Designing an Antibody Fv Against a Clostridial Acyl Carrier Protein

The surface this antibody covers is a stretch of acidic loops, with a partly hydrophobic helix beside them, on an acyl carrier protein from Clostridia. Such proteins ferry growing acyl chains between enzymes. All structures and binding effects described here are computed, and none is measured.

The target sequence: MFERTVAILADHFDGDASEITRESALVDDLGLSSLEVITIVSEFESEFDIEVPDRVIPTLRTVGDIVDYLEKNAE

The starting Fv: VH: QVQLVQSGAEVKKPGSSVKVSCKASGYTFTRRFINWVRQAPGQGLEWMGRVNFNNGKTDYAEKFKKRVTITADKSTSTAYMELSSLRSEDTAVYYCARLISTEDGLAYWGQGTLVTVSS VL: EIVLTQSPDFQSVTPKEKVTITCSANSAVFFVYWYQQKPDQSPKLWVHGTSNLASGVPSRFSGSGSGTDFTLTINSLEAEDAATYYCHHDWDLPWTFGGGTKVEIK

A model of the two together, with the target as the first chain:
Amino acid sequence: MFERTVAILADHFDGDASEITRESALVDDLGLSSLEVITIVSEFESEFDIEVPDRVIPTLRTVGDIVDYLEKNAE
Amino acid sequence: QVQLVQSGAEVKKPGSSVKVSCKASGYTFTRRFINWVRQAPGQGLEWMGRVNFNNGKTDYAEKFKKRVTITADKSTSTAYMELSSLRSEDTAVYYCARLISTEDGLAYWGQGTLVTVSS
Amino acid sequence: EIVLTQSPDFQSVTPKEKVTITCSANSAVFFVYWYQQKPDQSPKLWVHGTSNLASGVPSRFSGSGSGTDFTLTINSLEAEDAATYYCHHDWDLPWTFGGGTKVEIK
Repeated sequence: MFERTVAILADHFDGDASEITRESALVDDLGLSSLEVITIVSEFESEFDIEVPDRVIPTLRTVGDIVDYLEKNAE
Repeated sequence: QVQLVQSGAEVKKPGSSVKVSCKASGYTFTRRFINWVRQAPGQGLEWMGRVNFNNGKTDYAEKFKKRVTITADKSTSTAYMELSSLRSEDTAVYYCARLISTEDGLAYWGQGTLVTVSS
Repeated sequence: EIVLTQSPDFQSVTPKEKVTITCSANSAVFFVYWYQQKPDQSPKLWVHGTSNLASGVPSRFSGSGSGTDFTLTINSLEAEDAATYYCHHDWDLPWTFGGGTKVEIK
């Protein structure tokens, strides 16, 4: 799951994707705005055929938070 | 733990420049951006810009874009904010900050640097 | 640029009473952050993601809202809650803060 998550994030990260870890902050480490995070969440919804409720999106602060959500909620 | 320690207070004349330093300790590879935020006496918080510690890339608020230079020295874990053509309205406390916490629900702010601009 | 407008600018409130602070954005953001600042101190992250209390924040605080309108509530004001509160967004660059709401004990 982590590798698939990083693959999607890599198109939006201005840096070396191999440096991304579960602890990487989406905003202050990857440089993403919250708008960009929501755009990327839509890509995850499409890729994994899932829905991420609006109340969940603000809790996704690190790459690890995304991975954990996907592992729990994707088939 | 990340700790941000800033340089001391400064008194400057109009038209001069100031350069404030911010030394990060506990910095790790995953902590790339440092923000600069200022607060004039009795006023609110105003975001000035940020720098990527890893590659030096910057984003600036339009208001400051022509007068501010934000830099980072990875080898010393120190960020710098230089504001030129100082005016009396630039009198403020200048903070460096990591605005978004990841693990402990906390942001990290420097102690602030008072810059006073007076003739 | 997204402008965050806080209301009221100032509140003087009797201990144990409810405090309500609003933050209104001139265009939709998805969520906001709240900072607490006491005199001569750096701001502290208080609430993230609109409603998630930062570590160590008492449960008497709550945040709510969506779109353009957000609220920070203190359901029973304590003396240590006297401070200035700022909302903040990271929706799109540049980042901005609200103008602040100063809360005092009456």

Antibody residues carry the prefix H: for the heavy chain or L: for the light, and target residues have no prefix. Numbering runs sequentially along each chain. At the outset, the heavy chain meets the loops around Asp28 and Asp29, while the light chain meets the helix bearing Ser34, Leu35 and Ile38. Each mutant is made from, and compared with, the reference, meaning the leading design at that point.

The first mutant changes H:Arg31 to Tyr in CDR-H1 and H:Asn55 to Glu in CDR-H2. The old residues only graze Asp29 and Asp14, respectively. With these edits, the complex is predicted to form more readily, and the mutant becomes the reference. The tyrosine lies against Phe13, Gly15, Asp16 and Glu19 and hydrogen-bonds to the Asp16 backbone, while the glutamate stays marginal. A broad ring covering the loop is the likelier source of the gain, though neither edit is tested alone.

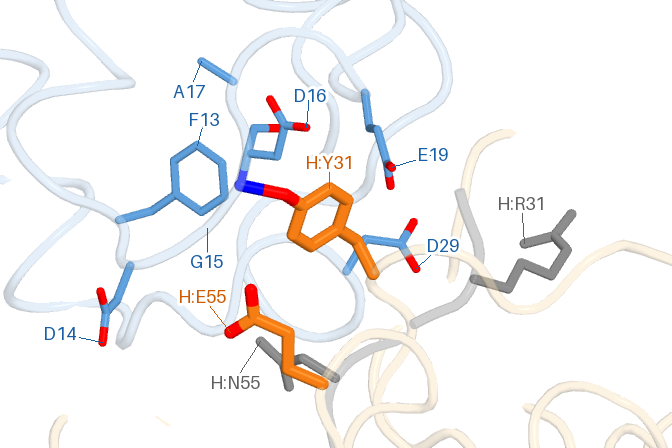
H:Arg31 to Tyr and H:Asn55 to Glu near Phe13, Asp14, Asp16 and Glu19, with the old binder laid onto the new pose, old side chains gray, new ones orange and target residues blue. The close-ups each come from a single predicted structure, whose polar contacts are dashed; the discussion ignores those that don't recur across predictions.

The next mutant changes H:Arg32 to Phe in CDR-H1 and L:Trp91 to Gln in CDR-L3. The arginine rests against Asp29, and the tryptophan covers Ser34, Leu35 and Ile38. In predicted binding, the advantage goes to the reference. Phenylalanine still meets Asp29, and glutamine keeps the backbone hydrogen bonds, but the packing on the helix disappears and L:Phe30 loses contacts too. A polar amide is probably a poor substitute for an indole over leucine and isoleucine.

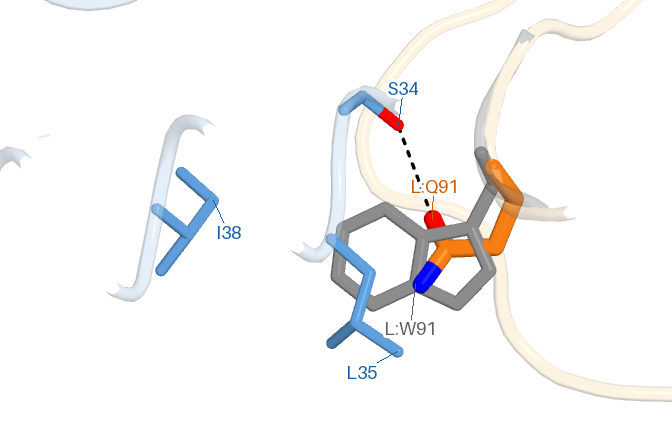
L:Trp91 to Gln beside Ser34, Leu35 and Ile38.

Another mutant returns H:Tyr31 to Arg and changes H:Asn54 to Tyr in CDR-H2. H:Tyr31 covers the loop from Phe13 to Glu19, and the asparagine brushes Glu19. All told, this mutant is expected to bind more weakly. The arginine forms a salt bridge with Asp29 and a hydrogen bond to the Glu23 backbone, while H:Tyr54 finds no lasting partner. This suggests that even on an acidic surface, a salt bridge can be worth less than a well-seated ring.

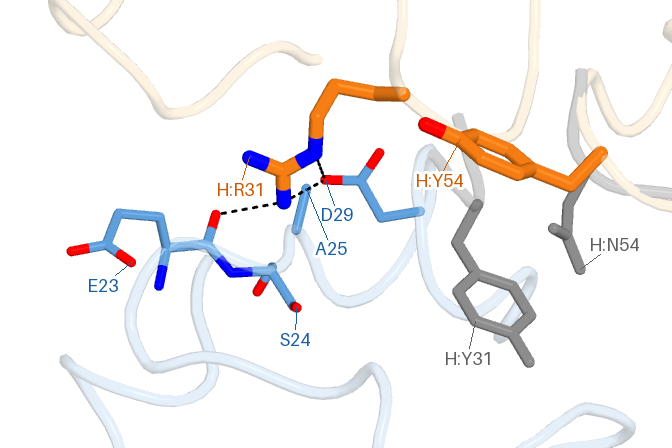
H:Tyr31 to Arg and H:Asn54 to Tyr with Glu23, Ala25 and Asp29, the old binder laid onto the new pose.

In CDR-H3, a single edit takes H:Ser101 to Gly. The serine makes only faint contact with Arg61. Set against the reference, the mutant is a stronger predicted binder, and it is carried forward. The glycine backbone hydrogen-bonds to Asp28 and Arg61, and H:Ile100 gains a backbone bond to Arg61, although H:Leu99 loses its bond to Asp28. Removing the side chain probably lets the loop bring its main chain closer to the target.

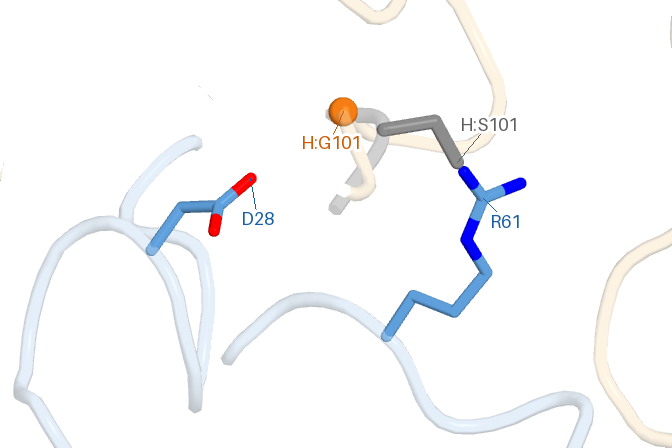
H:Ser101 to Gly with Asp28 and Arg61.

The following mutant changes H:Asn54 to Phe and, in CDR-L3, L:Asp92 to Asn. These residues lie at the rim, just reaching Glu19 and Ser33, respectively. After these edits, the modelled complex forms about as readily, so the reference stands. The phenylalanine skims Asp16 and the asparagine skims Ser33. Neither position appears engaged enough for these changes to matter.

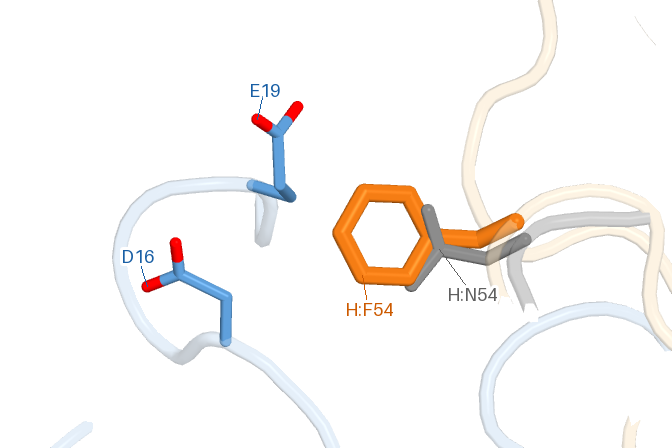
H:Asn54 to Phe near Asp16 and Glu19.

Two CDR-H3 edits come together in H:Ile100 to Lys and H:Glu103 to Trp. The isoleucine's backbone bonds to Asp28 and Arg61, while the glutamate sits near the like charge of Asp65. Predicted binding favors the reference by a wide margin. The mutant has no reliable placement on the target, so contacts cannot explain the loss. A positive charge near Arg61 or the added bulk of tryptophan could each disturb the loop.

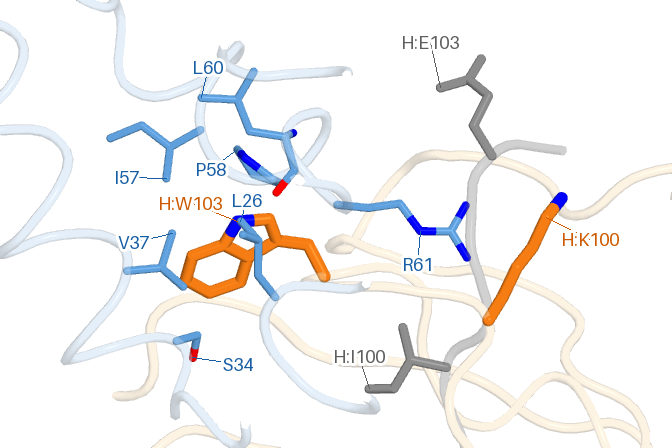
H:Ile100 to Lys and H:Glu103 to Trp, laid onto the reference pose near Val37, Ile57, Leu60 and Arg61.

A further mutant changes H:Arg32 to Ser and, in CDR-H3, H:Thr102 to Arg. In the current reference the arginine forms a salt bridge with Asp29, and the threonine touches Ala25 and Thr62. Overall, the computed binding is about the same, and the edits are not kept. Serine hydrogen-bonds to Asp29, while the new arginine contacts Thr62 and bonds through its backbone to Arg61. Both positions may be tolerant, or a gain may offset a loss.

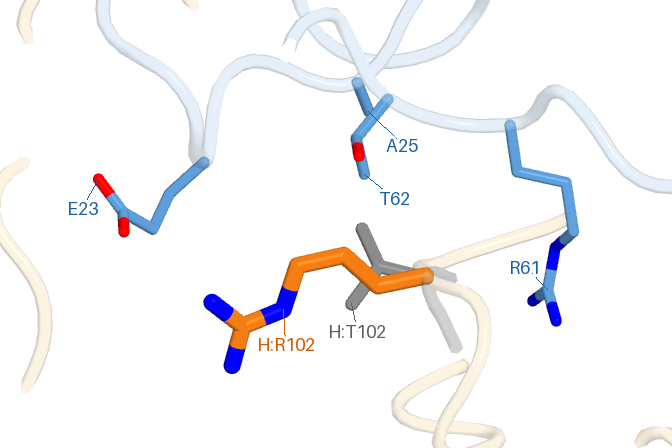
H:Thr102 to Arg among Glu23, Ala25, Arg61 and Thr62.

On the light chain, L:Gly49 to Arg in CDR-L2 is paired with L:Trp91 to Met. The glycine lies at the edge of Pro58, and the tryptophan spans Ser34, Leu35 and Ile38. Beside the reference, this mutant is a far weaker binder in the prediction. The arginine bonds to the backbones of Ile57 and Leu60, but methionine packs only against Leu35. Both H:Ile100 and H:Gly101 lose their bonds to Arg61, and H:Lys57 loses its salt bridge to Asp14. The new bulk may displace the Fv while the smaller side chain covers less of the helix.

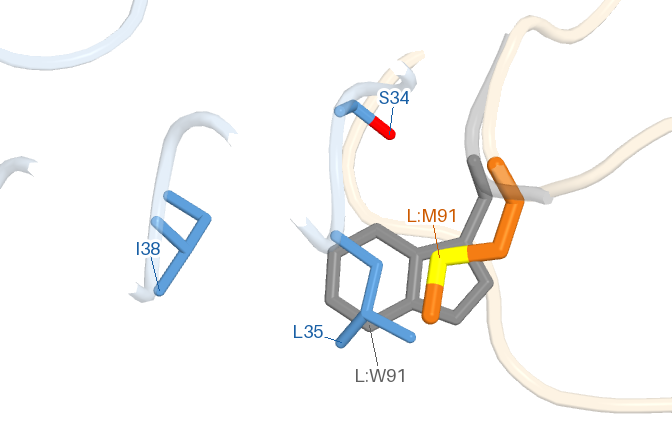
L:Trp91 to Met beside Ser34, Leu35 and Ile38.

Next comes H:Leu99 to Lys, in CDR-H3, where the leucine has only a glancing contact with Asp28. If the binder takes this edit, the complex is expected to form far less readily. No dependable pose emerges. Although lysine might seem a natural partner for aspartate, the leucine may be needed to support the loop's own shape. Little contact with the target does not make a residue free to change.

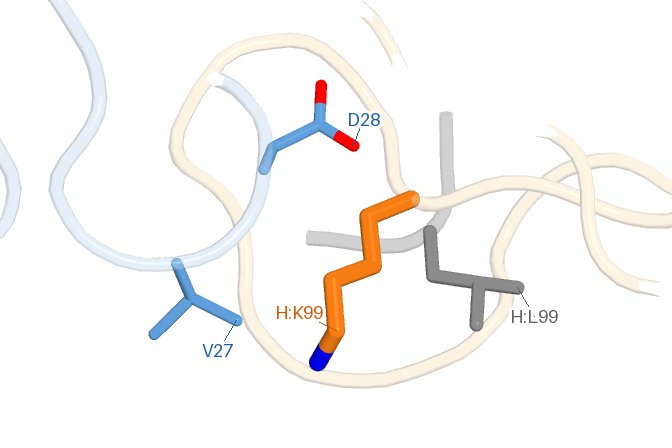
H:Leu99 to Lys near Val27 and Asp28.

One mutant combines H:Gly101 to Leu with L:Gly49 to Asn. The heavy-chain glycine bonds to Asp28 and Arg61, and the light-chain glycine grazes Pro58. The predicted advantage lies heavily with the reference. Asparagine gains hydrogen bonds to Arg61 and the Pro58 backbone, but leucine loses both of the glycine's bonds, and H:Ile100 and L:His48 also let go of Arg61. Together with the serine result, this suggests little room for a side chain at H:101, though L:49 may share the blame.

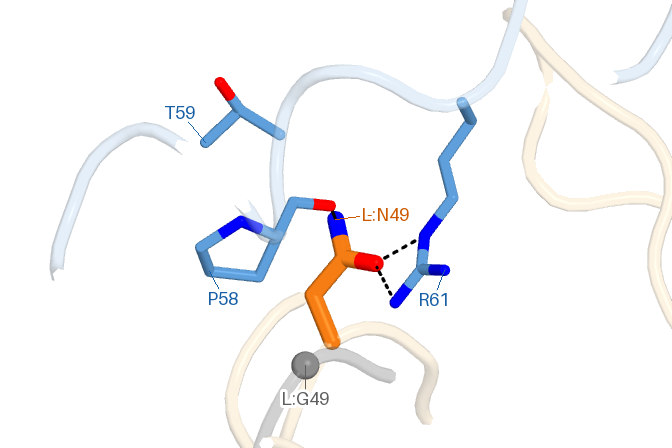
L:Gly49 to Asn with Pro58, Thr59 and Arg61.

The single edit H:Asn54 to Lys revisits the residue at the fringe of Glu19. On balance, the mutant is predicted to bind about as well, and the reference is retained. The lysine does form a salt bridge with Glu19. An exposed ion pair probably adds little, because water already solvates both charges well.

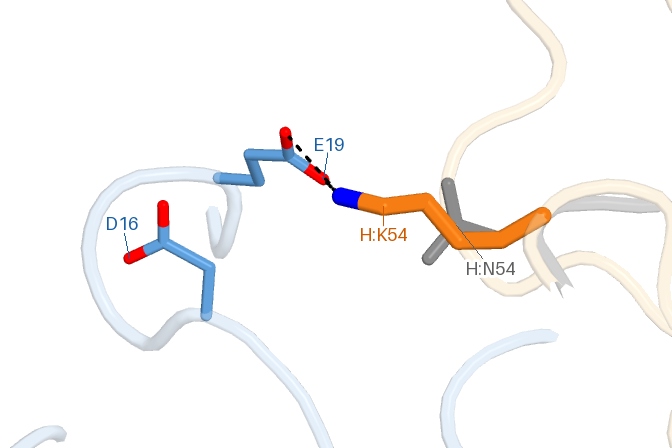
H:Asn54 to Lys near Asp16 and Glu19.

Another pairing is L:Asn52 to His in CDR-L2 with L:Asp90 to Glu in CDR-L3. The asparagine brushes Thr59, while the aspartate touches Val27 and hydrogen-bonds to Ser34 through both side chain and backbone. Compared with the reference, the mutant is a much weaker modelled binder. Histidine reaches Pro58. Glutamate keeps the backbone bonds but loses the side-chain bond and brings its charge near Asp28. One extra methylene seems enough to trade a hydrogen bond for repulsion, although the edit is not isolated.

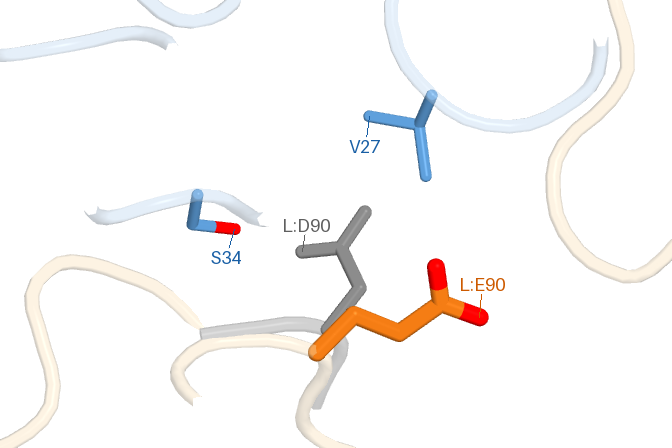
L:Asp90 to Glu beside Val27 and Ser34.

Within CDR-L3, L:Asp90 to Pro is combined with L:Asp92 to Ala. The former residue holds Ser34, and the latter scarcely reaches Ser33. So edited, the Fv is predicted to form its complex far less readily. Its position on the target is uncertain. Proline is the likelier cause, since it has neither a backbone NH nor a polar side chain and restricts the loop's shape.

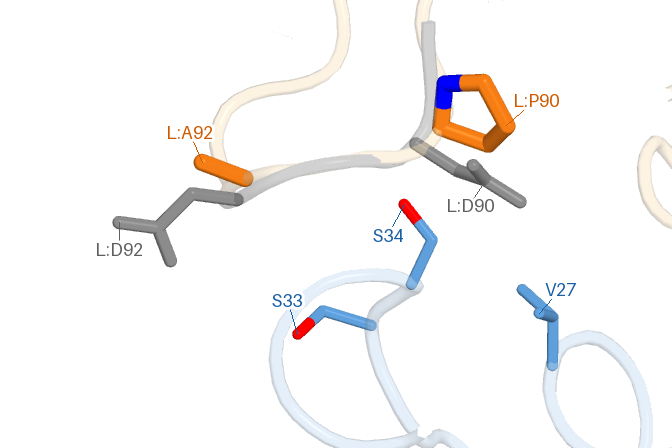
L:Asp90 to Pro and L:Asp92 to Ala, laid onto the reference pose near Val27, Ser33 and Ser34.

The next mutant changes H:Arg50 to Val in CDR-H2 and H:Arg98 to Phe in CDR-H3. H:Arg50 bonds to the Gly31 backbone, while H:Arg98 lies against Asp28 and forms a salt bridge with Asp29. The computed comparison strongly favors the reference. The mutant yields no trustworthy complex to inspect. Removing two positive charges that face an acidic loop is a plausible cause, but their shares cannot be separated.

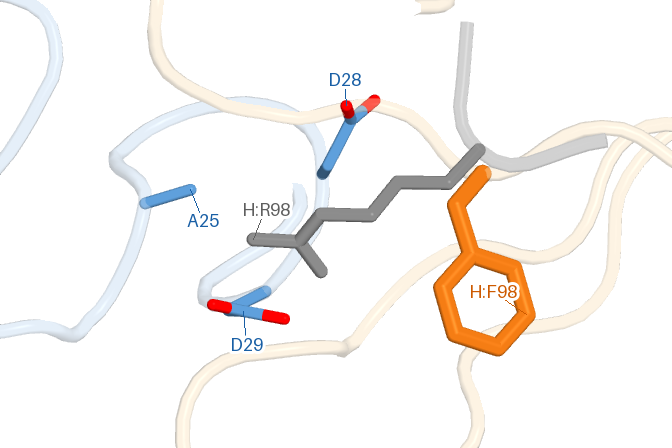
H:Arg98 to Phe, laid onto the reference pose near Ala25, Asp28 and Asp29.

H:Ile100 to Asn is made alone, at the residue whose backbone links Asp28 and Arg61. All told, the mutant is expected to bind far more weakly. It settles into no clear pose. Asparagine has the same backbone groups, so the side chain must matter in the model, perhaps because a branched hydrocarbon holds the loop in position.

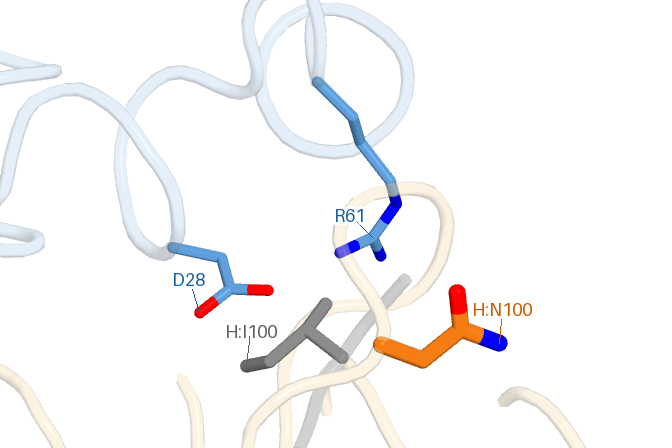
H:Ile100 to Asn with Asp28 and Arg61.

A further pair is H:Arg98 to His and L:Trp91 to Arg. The old residues supply a salt bridge to Asp29 and the cover over Leu35 and Ile38, respectively. Against the reference, this mutant is a weaker predicted binder. Histidine only grazes Asp28, and the new arginine keeps the backbone bonds without packing against the helix. Either loss could explain the decline.

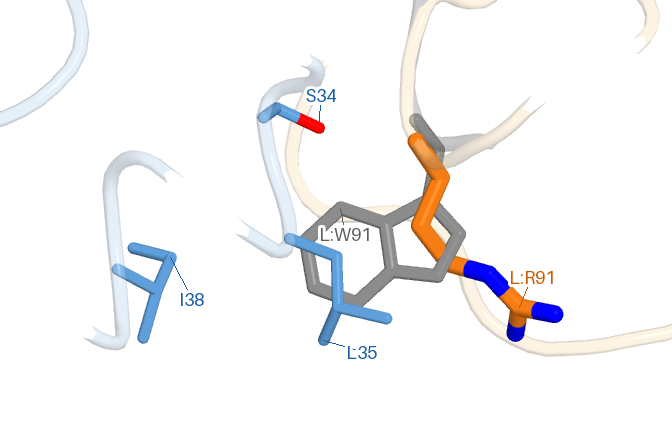
L:Trp91 to Arg beside Ser34, Leu35 and Ile38.

Back in CDR-H3, H:Ile100 to Trp accompanies H:Glu103 to Leu. The isoleucine bonds to Asp28 and Arg61, and the glutamate lies close to Asp65. With these edits, the complex is expected to form far less readily. No convincing pose is available to show why. Since lysine, asparagine and tryptophan all appear in much weaker predicted binders, H:100 may need isoleucine's size and shape as well as its hydrophobicity.

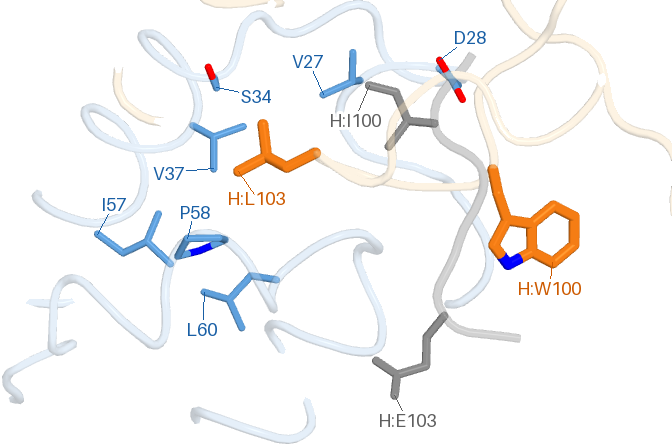
H:Ile100 to Trp and H:Glu103 to Leu, laid onto the reference pose near Val27, Asp28, Val37 and Ile57.

In CDR-H1, H:Phe29 to Tyr is joined by H:Phe33 to Ile. H:Phe29 has no persistent target contact, while H:Phe33 lies against Asp28 and Gly31 and shares a backbone hydrogen bond with Asp28. In predicted binding, the advantage goes to the mutant, which becomes the reference. The tyrosine reaches Glu23, and the isoleucine keeps the backbone bond while resting against Asp28 and Asp29. The added contact, a closer fit from the smaller side chain, or both may be responsible.

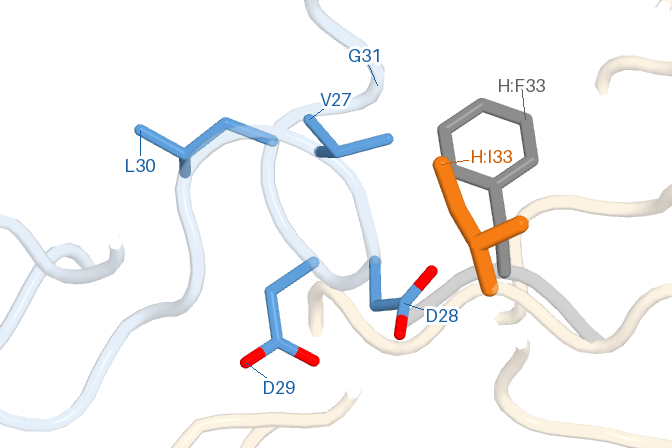
H:Phe33 to Ile along the loop from Val27 to Gly31.

This mutant is the best design overall. It carries H:Phe29 to Tyr, H:Arg31 to Tyr, H:Phe33 to Ile, H:Asn55 to Glu and H:Ser101 to Gly, with the light chain unchanged. It is predicted to bind far better than the starting Fv, though its modelled interface is only moderately certain.

The final sequence: VH: QVQLVQSGAEVKKPGSSVKVSCKASGYTYTYRIINWVRQAPGQGLEWMGRVNFNEGKTDYAEKFKKRVTITADKSTSTAYMELSSLRSEDTAVYYCARLIGTEDGLAYWGQGTLVTVSS VL: EIVLTQSPDFQSVTPKEKVTITCSANSAVFFVYWYQQKPDQSPKLWVHGTSNLASGVPSRFSGSGSGTDFTLTINSLEAEDAATYYCHHDWDLPWTFGGGTKVEIK

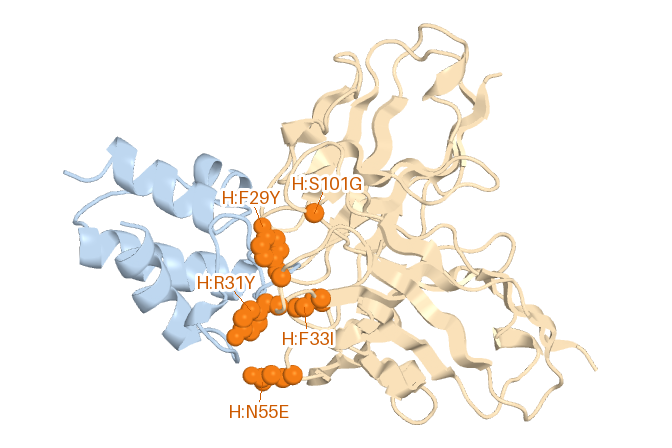
The whole final complex, with the target pale blue, the binder pale orange and the side chains that differ from the start as orange spheres.

The predictions favor a binder that grips the loop around Asp28 with main-chain hydrogen bonds from H:Ile33, H:Ile100 and H:Gly101, with H:Leu99 retained beside them and H:Ile100 also reaching Arg61. They favor keeping H:Arg98 opposite Asp29 and H:Arg50 at Gly31. Aromatic side chains suit the flanks, with H:Tyr31 over the loop from Phe13 to Glu19, H:Tyr29 at Glu23 and L:Trp91 over Leu35 and Ile38. Ser34 is best met by the short carboxylate of L:Asp90. Several of these preferences rest on paired edits and remain inferences.

The same predictions argue against lysine at H:99, replacing isoleucine at H:100, adding bulk at H:101 or L:49, lengthening or rigidifying L:90, and giving up the ring at L:91. Positive charge at the rim, as at H:54, brings no evident gain. Acidic as this target is, the modelled binding appears to depend more on close fit and well-placed hydrogen bonds than on added charge.